Q: What is the target here, and where does the binder sit on it? These are the two starting chains.
Target: MFLTTVNLAAKAKSKYILVQLVSAAGTGYTANRVRLRLAEKLVMLKHDPIVNKHVLFHEKKKIRSV
Starting design: SEDEEYFNMLLRIQMRELVQEIKNLRRNRGFPVSKEAIKLLIYDEILTVFELFNENGDLDIDDEELERHYRKYARMILRELGFDDEEEEEEQ

The two are predicted to dock like this:
Amino acid sequence: MFLTTVNLAAKAKSKYILVQLVSAAGTGYTANRVRLRLAEKLVMLKHDPIVNKHVLFHEKKKIRSV
Amino acid sequence: SEDEEYFNMLLRIQMRELVQEIKNLRRNRGFPVSKEAIKLLIYDEILTVFELFNENGDLDIDDEELERHYRKYARMILRELGFDDEEEEEEQ
């Protein structure tokens, strides 16, 4: 049985996405953060709990739209 | 308001991700994240979402409201992670 799928409402594009940030401390710690979809890739100072200090995190990849 | 709903939604998403990150550190790397580190991470999350909305000019949230969000999530997250038995210890 196949019902119409046109009522799968065209999803409004989310203006936010979830992205993965990677610690520049080389600890392998990653943190996921929301940003605007159209914004530039994130570089931000964040706490890395493995080294117990704030270090730079760089955006690696998009995880999903939110 | 609609903007408050988005702020609250994004904050919930950020906090859920944070809890999973901490659980992964405990489980996969054997790293017990300290209570103080967790509090700092929660505060960083709140500032991140606030800056996102402040950058857009969509929502004006004052310091008292930010502090209220912090206390709420710190209590919830610390309890979930096994630290919350101290909430009824009144200093007063």

A: The target is bL33m, a protein of the large subunit of the mitochondrial ribosome, here from Opisthokonta; the chain may be only one domain of it. The site is a patch of strands and loops. Tyr16, Leu18, Val34, Pro49, Ile50 and Val66 give it greasy or aromatic surface, while Lys15, Arg33, Lys46 and Arg64 make it strongly positive, with His47 and His54 nearby. The binder is a 92-residue minibinder that covers the patch with two helices and the loop between them. On helix 1, Tyr6, Leu10, Gln14, Glu17 and Glu21 face the target. On helix 2, Leu40, Leu41, Asp44, Glu45, Thr48 and Leu52 do.

Q: How is binding judged?

A: By computation alone: each verdict rests on how a model rates the interface it predicts, and the structures are modelled too, so nothing here is measured. Each trial is compared with the template, the best design so far.

Q: Trial 1 is L41N, on helix 2. What does it do?

A: It is predicted to bind more tightly, so Asn41 joins the template. Leu41 packs against the target's His47 and Pro49. Asn41 instead hydrogen-bonds to the target's Lys46 and His47, and the binder's Val33 now packs on Pro49. A likely reason is that a polar side chain suits these polar neighbours better than a greasy one.

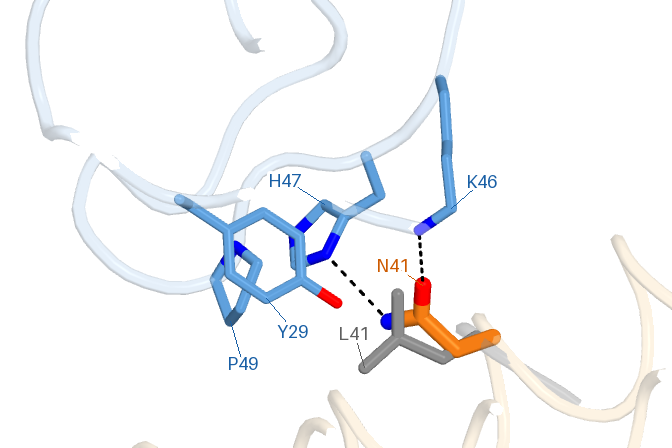
Close-up of L41N, with the old side chain gray, the new one orange and the target's Tyr29, Lys46, His47 and Pro49 blue. Throughout, dashed lines are the polar contacts of just the one model drawn; a bond that most other predictions lack is treated as absent in the text.

Q: Trial 2 is E21A + D44E, one mutation on each helix. How does the pair fare?

A: Predicted binding is stronger, and both mutations are carried forward. Glu21 hydrogen-bonds to the target's Tyr29 and to the backbone of Asn32, and packs on Ala31; Ala21 keeps only packing on Tyr29. On helix 2, Asp44 hydrogen-bonds to the target's His54, and the longer Glu44 keeps that bond and adds packing on the same residue. The added reach of Glu44 may help, but the two changes are never separated.

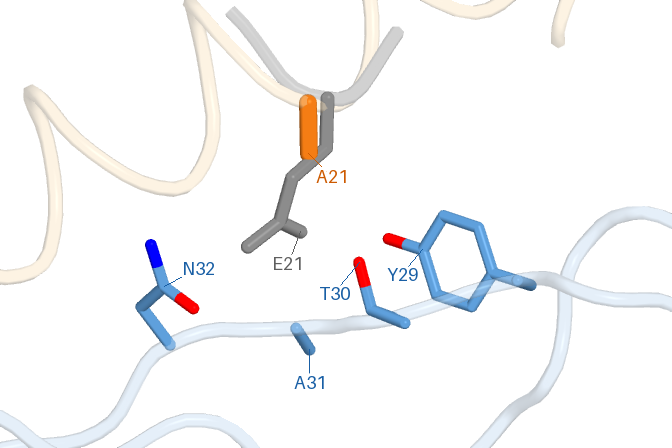
Close-up of E21A beside the target's Tyr29, Ala31 and Asn32, with Thr30 also drawn.

Q: Trial 3 is Y43R + N56D, both on helix 2. What is the result?

A: A predicted gain, and both mutations enter the template. The contacts do not explain it. Neither Tyr43 nor Arg43 has a steady contact with the target, and Asn56 has only a slight touch on the target's Leu36, which Asp56 gives up.

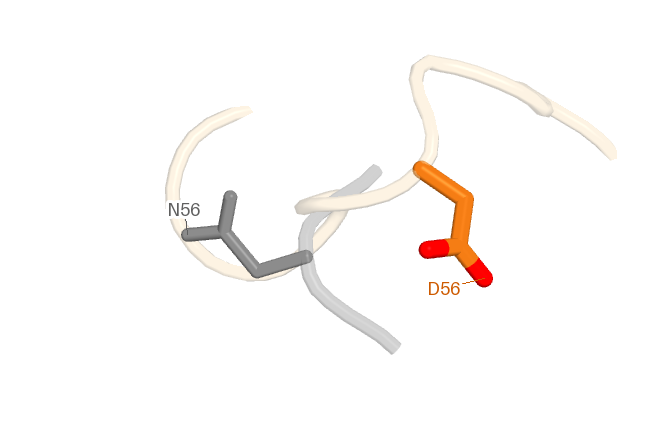
Close-up of N56D, with the old binder laid onto the new pose and no target residue close enough to be drawn.

Q: Trial 4 is Y6H + Q14H + E17R, all on helix 1. What happens?

A: It is predicted to bind much more weakly, and the template stays as it is. In the template, Tyr6 lightly touches the target's Ser14 and Tyr16. Gln14 packs on Arg33 and Val34 and hydrogen-bonds to the backbone of Val34, while Glu17 packs on Leu18 and Asn32 and hydrogen-bonds to Asn32. The model cannot place the variant reliably, so it offers no new contacts to compare. Swapping an acid for a positive Arg17 on a positive surface is a plausible problem, though the three changes cannot be told apart.

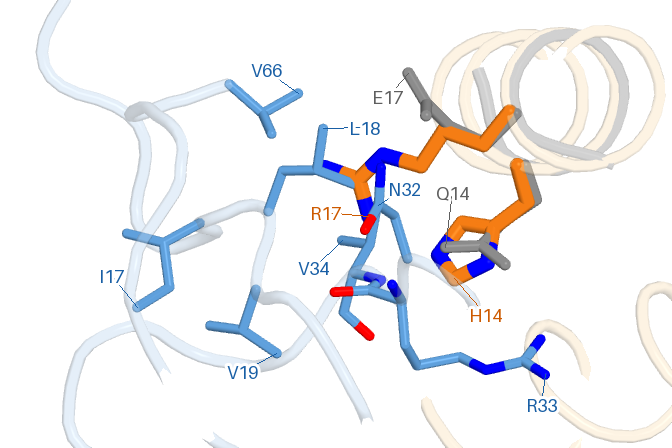
Close-up of E17R and Q14H, with the variant laid onto the template's pose near the target's Leu18, Asn32, Arg33 and Val34.

Q: Trial 5 is E45T + D58G. Glu45 sits on helix 2 and Asp58 in the loop after it. How do they do?

A: Predicted binding is much weaker, and neither mutation is kept. Glu45 forms a salt bridge with the target's Arg33, whereas Asp58 has no steady contact. Thr45 has no charge with which to replace that salt bridge, which may be the cost, but D58G is present too. The variant's own pose is too uncertain to read.

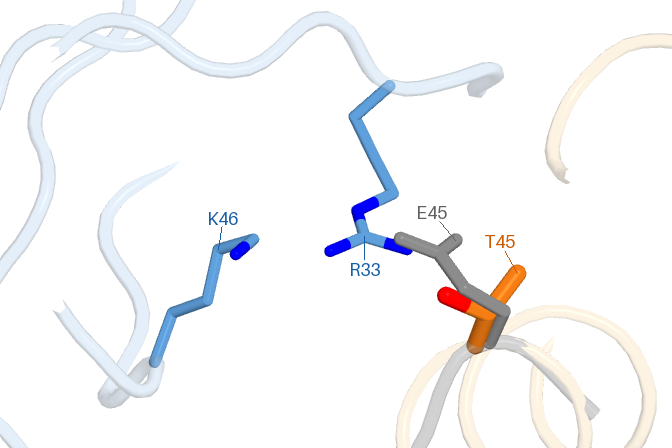
Close-up of E45T, with the variant laid onto the template's pose and the target's Arg33 and Lys46 drawn.

Q: Trial 6 is I13G + E17Q on helix 1, plus V33E in the loop between the helices. What do the predictions say?

A: A large predicted loss, so the template is unchanged. Ile13 packs on the target's Val66, Glu17 on Leu18 and Asn32 with a hydrogen bond to Asn32, and Val33 on Pro49. The mutations remove two greasy side chains and one negative charge, any of which could hurt. No dependable pose emerges to show which matters most.

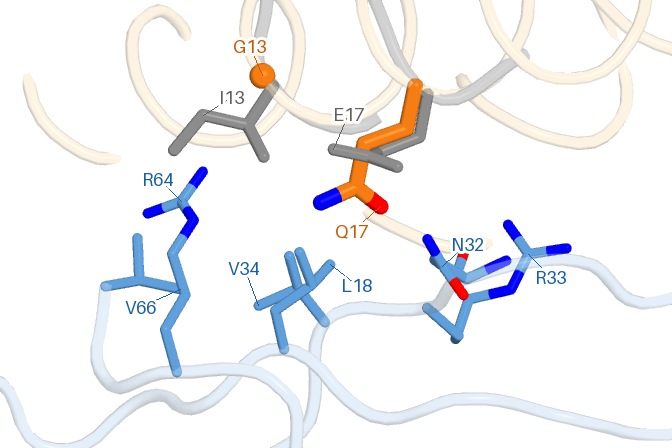
Close-up of E17Q and I13G, with the variant laid onto the template's pose near the target's Leu18, Asn32, Arg64 and Val66.

Q: Trial 7 is R29Y at the end of helix 1, with N41D + L52R on helix 2. What comes of it?

A: It is predicted to weaken binding greatly, and all three are dropped. Arg29 hydrogen-bonds to the backbone of the target's Thr27, Asn41 bonds to Lys46 and His47, and Leu52 packs on Tyr16 and Val34. Putting a charged Arg52 where Leu52 meets greasy and aromatic surface is a reasonable suspect. Still, the trial does not isolate it, and the model gives no trustworthy new contacts.

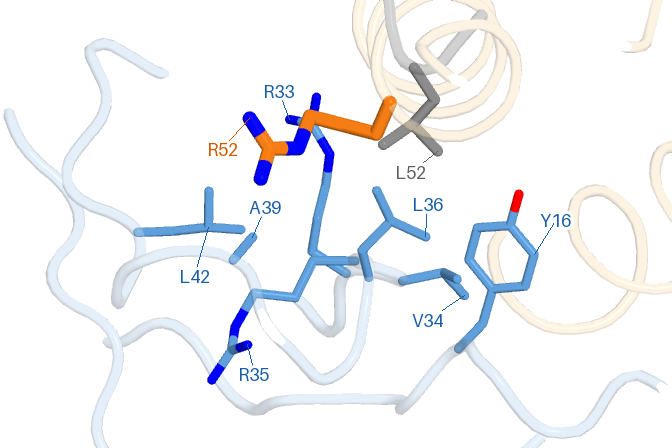
Close-up of L52R with the target's Tyr16, Arg33, Val34 and Leu36 among the residues drawn.

Q: Trial 8 is Q14L on helix 1 with L40I + G57R on helix 2. How does this set fare?

A: It is predicted to bind more tightly, and all three mutations join the template. Leu14 gives up Gln14's hydrogen bond to the backbone of the target's Val34 but packs on Val34 and Asn32. Ile40 still packs on His47, though no longer on His54. Arg57, where Gly57 had no steady contact, now packs on and hydrogen-bonds to Tyr16. Elsewhere, the binder's Tyr6 and Leu10 gain contacts with Val66, while Leu10 leaves Tyr16 and Glu17 leaves Leu18. The new contacts of Leu14 and Arg57 may both contribute, but the credit cannot be divided.

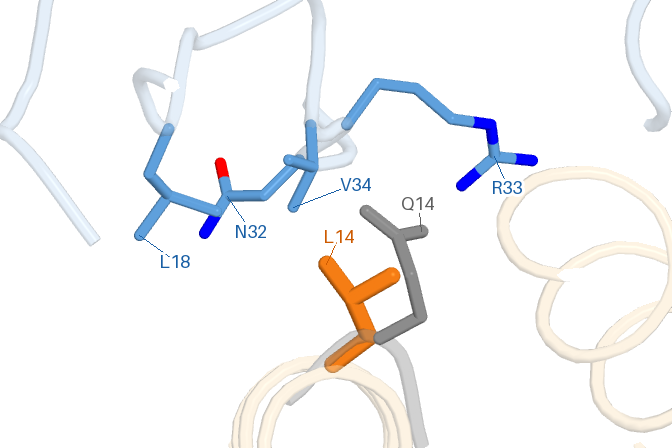
Close-up of Q14L with the target's Leu18, Asn32, Arg33 and Val34.

Q: Trial 9 is T48D alone, on helix 2. Does the added acid change the outcome?

A: Yes, predicted binding is weaker, and Thr48 stays in the template. Thr48 packs on the target's Arg33; Asp48 keeps that and adds salt bridges to Arg33 and Lys46. Meanwhile Val33 loses Pro49, Asn41 loses its bond to Lys46, and Phe53 loses Tyr16. The new acid may largely be sharing positive residues that the binder already engages.

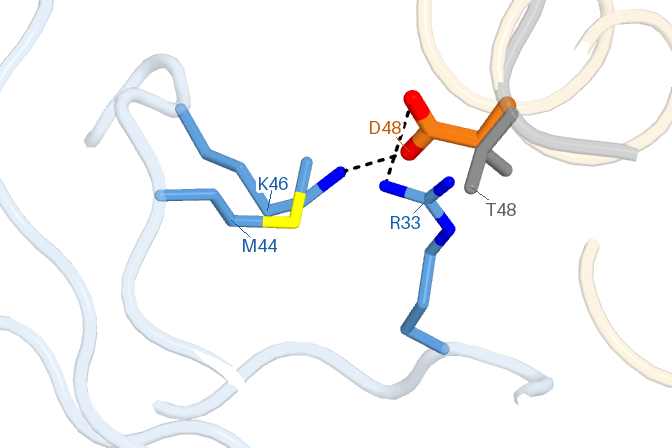
Close-up of T48D with the target's Arg33, Met44 and Lys46.

Q: Trial 10 is A37S + E45T, both on helix 2. What is predicted?

A: Much weaker binding, so neither mutation is carried forward. Ala37 only grazes the target's His47, Pro49 and Asn52, while Glu45 holds the salt bridge to Arg33. Losing that charge pairing is the likelier cause, but this pair alone cannot prove it, and the variant's placement is unreliable.

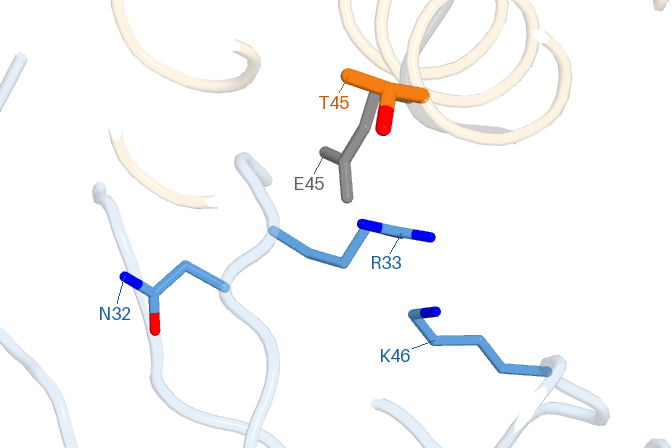
Close-up of E45T, with the variant laid onto the template's pose near the target's Asn32, Arg33 and Lys46.

Q: Trial 11 is E44Q, a single mutation on helix 2. What does it do?

A: It is predicted to bind much more weakly, and Glu44 stays. In the template Glu44 forms a salt bridge with the target's Lys46 and hydrogen-bonds to His54 and to the backbone of His47. Gln44 is similar in size but neutral, so the missing negative charge is the natural explanation. With no confident model of the variant, which contacts survive is unknown.

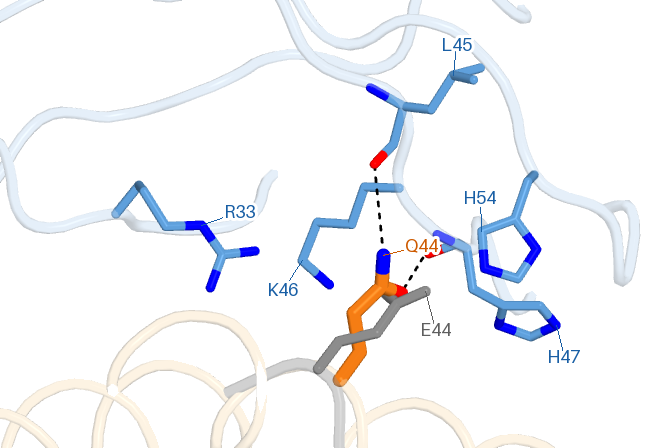
Close-up of E44Q with the target's Arg33, Lys46, His47 and His54 among the residues drawn.

Q: Trial 12 is E45T by itself. What happens with no other change?

A: Predicted binding is again much weaker, and the template keeps Glu45. This isolates the position: E45T is enough on its own for a large predicted loss. Glu45's salt bridge with the target's Arg33 is its one listed contact, and neutral Thr45 cannot form it. The model does not settle on a clear pose for the variant.

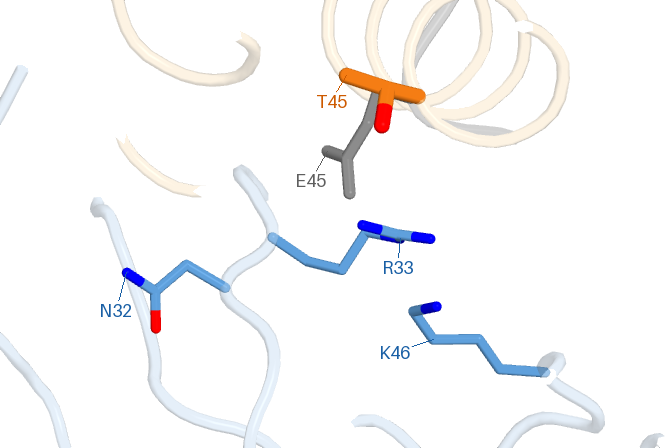
Close-up of E45T alone, with the variant laid onto the template's pose near the target's Asn32, Arg33 and Lys46.

Q: Trial 13 is A37S + T48D, both on helix 2. How does it compare with the template?

A: It is predicted to bind more weakly, and neither mutation is kept. Ser37 gains a hydrogen bond to the target's Asn52. Asp48 still packs on Arg33 and forms a salt bridge with Lys46, but Glu44 loses its own salt bridge to that lysine, and Asn41 its hydrogen bond. Leu52 picks up Arg35, while Val33 lets go of Pro49. Again, the added acid seems to replace existing contacts rather than add to them.

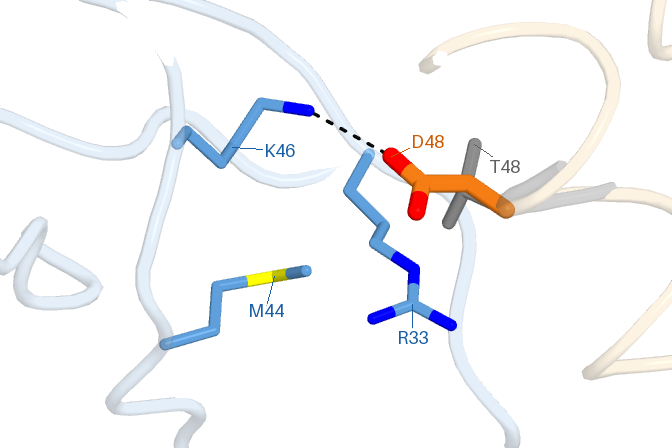
Close-up of T48D, made together with A37S, with the target's Arg33, Met44 and Lys46.

Q: Trial 14 is I13V + E17L + A21H, all on helix 1. What is the verdict?

A: A large predicted loss, so the template stands. Here the model does give a readable pose. Val13 loses Ile13's faint contact with the target's Leu18 and Arg64. Leu17 packs on Asn32 but cannot keep Glu17's hydrogen bond to it. His21 gains packing on Tyr29 and a hydrogen bond to the backbone of Thr30, yet Phe53 loses Tyr16. Exchanging an acid for a greasy side chain at 17 may matter most, though the trial leaves that open.

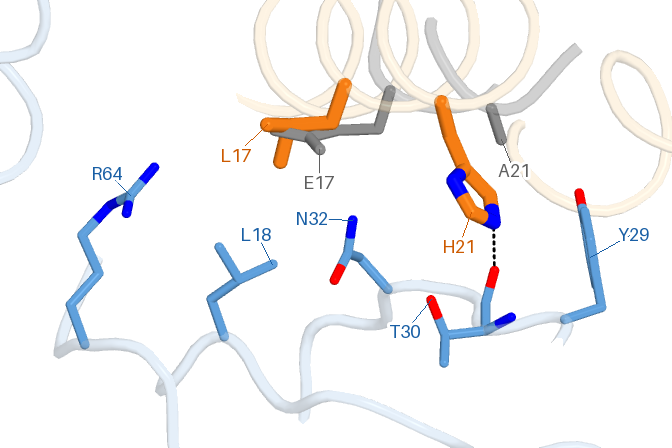
Close-up of E17L and A21H with the target's Leu18, Tyr29, Thr30, Asn32 and Arg64.

Q: Trial 15 is L18I on helix 1 with I40H + F53I on helix 2. What do the predictions show?

A: Predicted binding is much weaker, and none of the three is retained. Leu18 barely meets the target's Tyr29, Ile40 packs on His47, and Phe53 packs on Tyr16. F53I removes an aromatic ring that lies against Tyr16, which could contribute, but the blame cannot be assigned. The new side chains have no reliable placement.

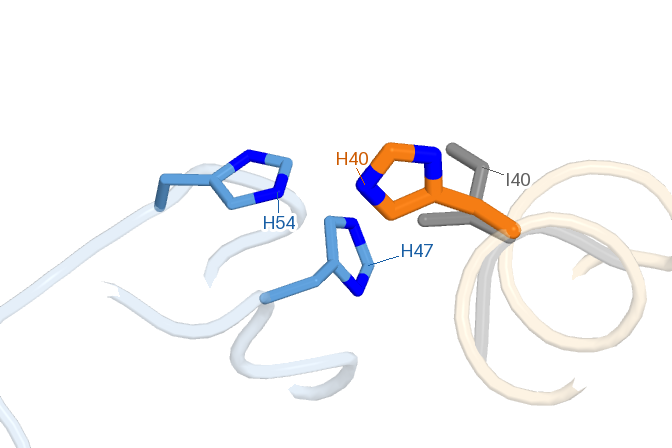
Close-up of I40H, with the variant laid onto the template's pose and the target's His47 and His54 drawn.

Q: Trial 16 is E17A alone, on helix 1. What does it do?

A: It is predicted to weaken binding greatly, and Glu17 remains. Glu17 hydrogen-bonds to the target's Asn32; Ala17 has no polar group to do so, and it also drops a negative charge near Arg64. This time no other mutation shares the blame, although the variant's pose is unclear.

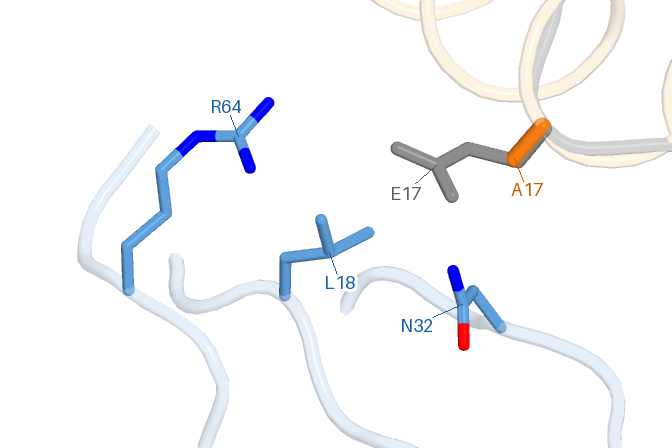
Close-up of E17A, with the variant laid onto the template's pose near the target's Leu18, Asn32 and Arg64.

Q: Trial 17 is N28R, near the end of helix 1. How does it fare?

A: Predicted binding is essentially unchanged, and the mutation is not carried forward. Neither Asn28 nor Arg28 has a steady contact with the target, which fits the flat result.

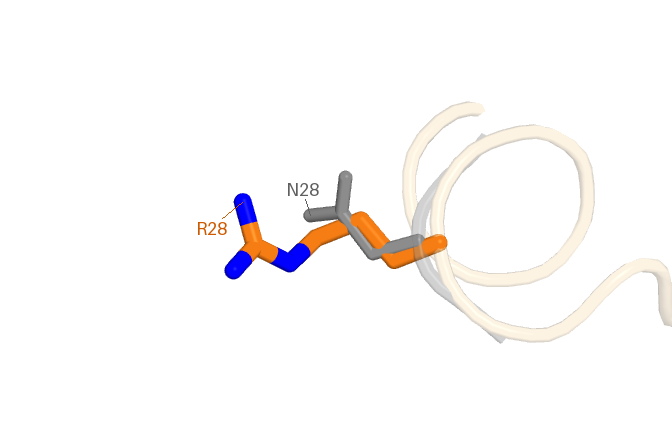
Close-up of N28R, with no target residue close enough to be drawn.

Q: Trial 18 is T48D + V49L, neighbours on helix 2. What is the outcome?

A: About level with the template, which therefore keeps Thr48 and Val49. Asp48 packs on the target's Arg33 and forms a salt bridge with it, and Glu45 adds packing on the same residue. Leu49 packs on Val34, where Val49 has no steady contact. That extra greasy contact may offset the cost seen with T48D alone, but V49L is not tested by itself.

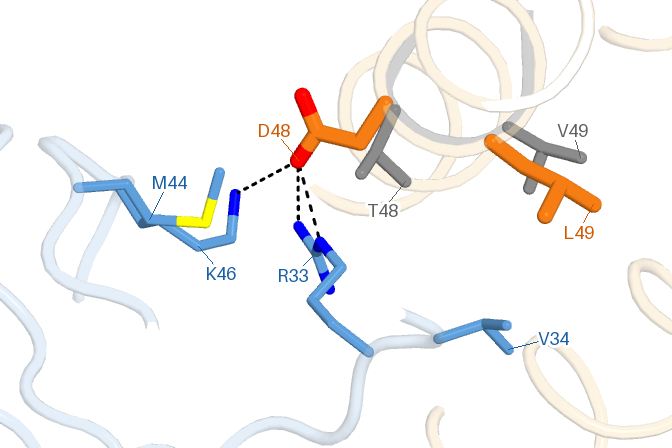
Close-up of T48D and V49L with the target's Arg33, Val34, Met44 and Lys46.

Q: Trial 19 is R29Y at the end of helix 1 with R57H on helix 2. What happens?

A: It is predicted to bind much more weakly, and both arginines stay. Tyr29 loses Arg29's hydrogen bond to the backbone of the target's Thr27. His57 keeps the hydrogen bond to Tyr16 but not the packing, and Phe53 also leaves Tyr16. Leu10 gains Val34. The shorter His57 may cover Tyr16 less well, but the two mutations are not separated.

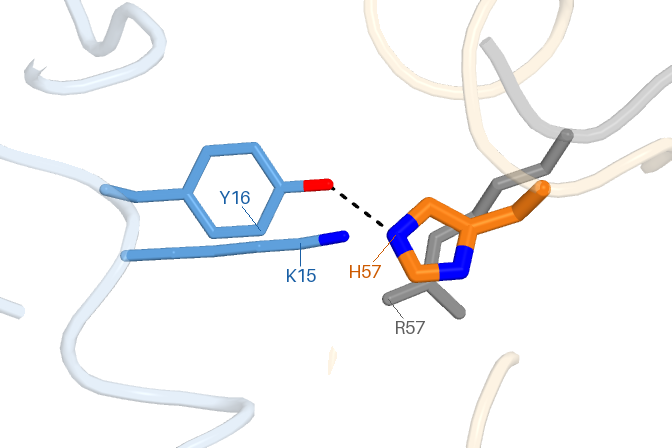
Close-up of R57H with the target's Lys15 and Tyr16.

Q: Which design is best overall, and what does it carry?

A: The best is the design from trial 8, predicted to bind far more tightly than the start. It carries Q14L, E21A, L40I, L41N, Y43R, D44E, N56D and G57R. In its final model, Asp56 also forms a salt bridge with the target's Lys15 and a hydrogen bond to Tyr16.
Final design: SEDEEYFNMLLRILMRELVQAIKNLRRNRGFPVSKEAIKINIREEILTVFELFNEDRDLDIDDEELERHYRKYARMILRELGFDDEEEEEEQ

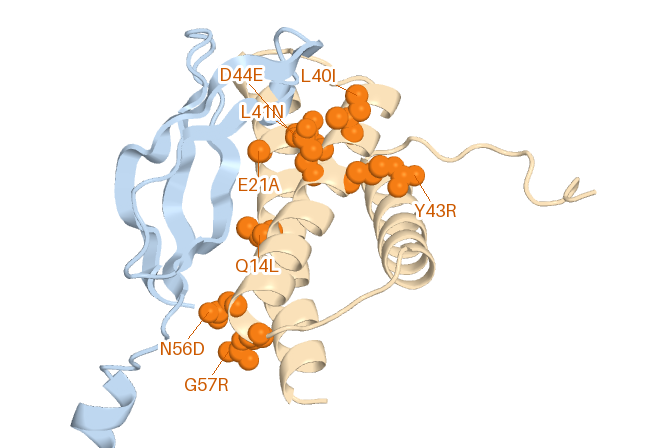
The whole final complex, with the target pale blue, the binder pale orange and the side chains that differ from the start shown as orange spheres.

Q: What, then, does this target want from a binder?

A: Above all, the predictions favor well-placed acids. Glu17 facing Asn32, Glu44 facing Lys46, His47 and His54, and Glu45 facing Arg33 each suffer a large predicted loss when a single mutation removes the charge. At 17, Arg, Gln and Leu also do badly, though always in company. More acid is not automatically better: Asp48 gains salt bridges, yet is predicted to weaken binding alone and only breaks even beside Leu49.

Around those acids, the predictions favor greasy side chains over the target's greasy patches: Leu14 on Val34, Leu52 on Tyr16 and Val34, and Phe53 on Tyr16. The support is softer here, because these positions change only in groups. Asn41 suits Lys46 and His47, and its gain over Leu comes from a single mutation. Arg57 against Tyr16 and Arg29 at the backbone of Thr27 look worth keeping, again on grouped evidence.

What to avoid is neutralizing the key acids, and probably placing a charge where Leu52 packs. Position 28, which has no steady contact, tolerates the one change tried and offers little to gain.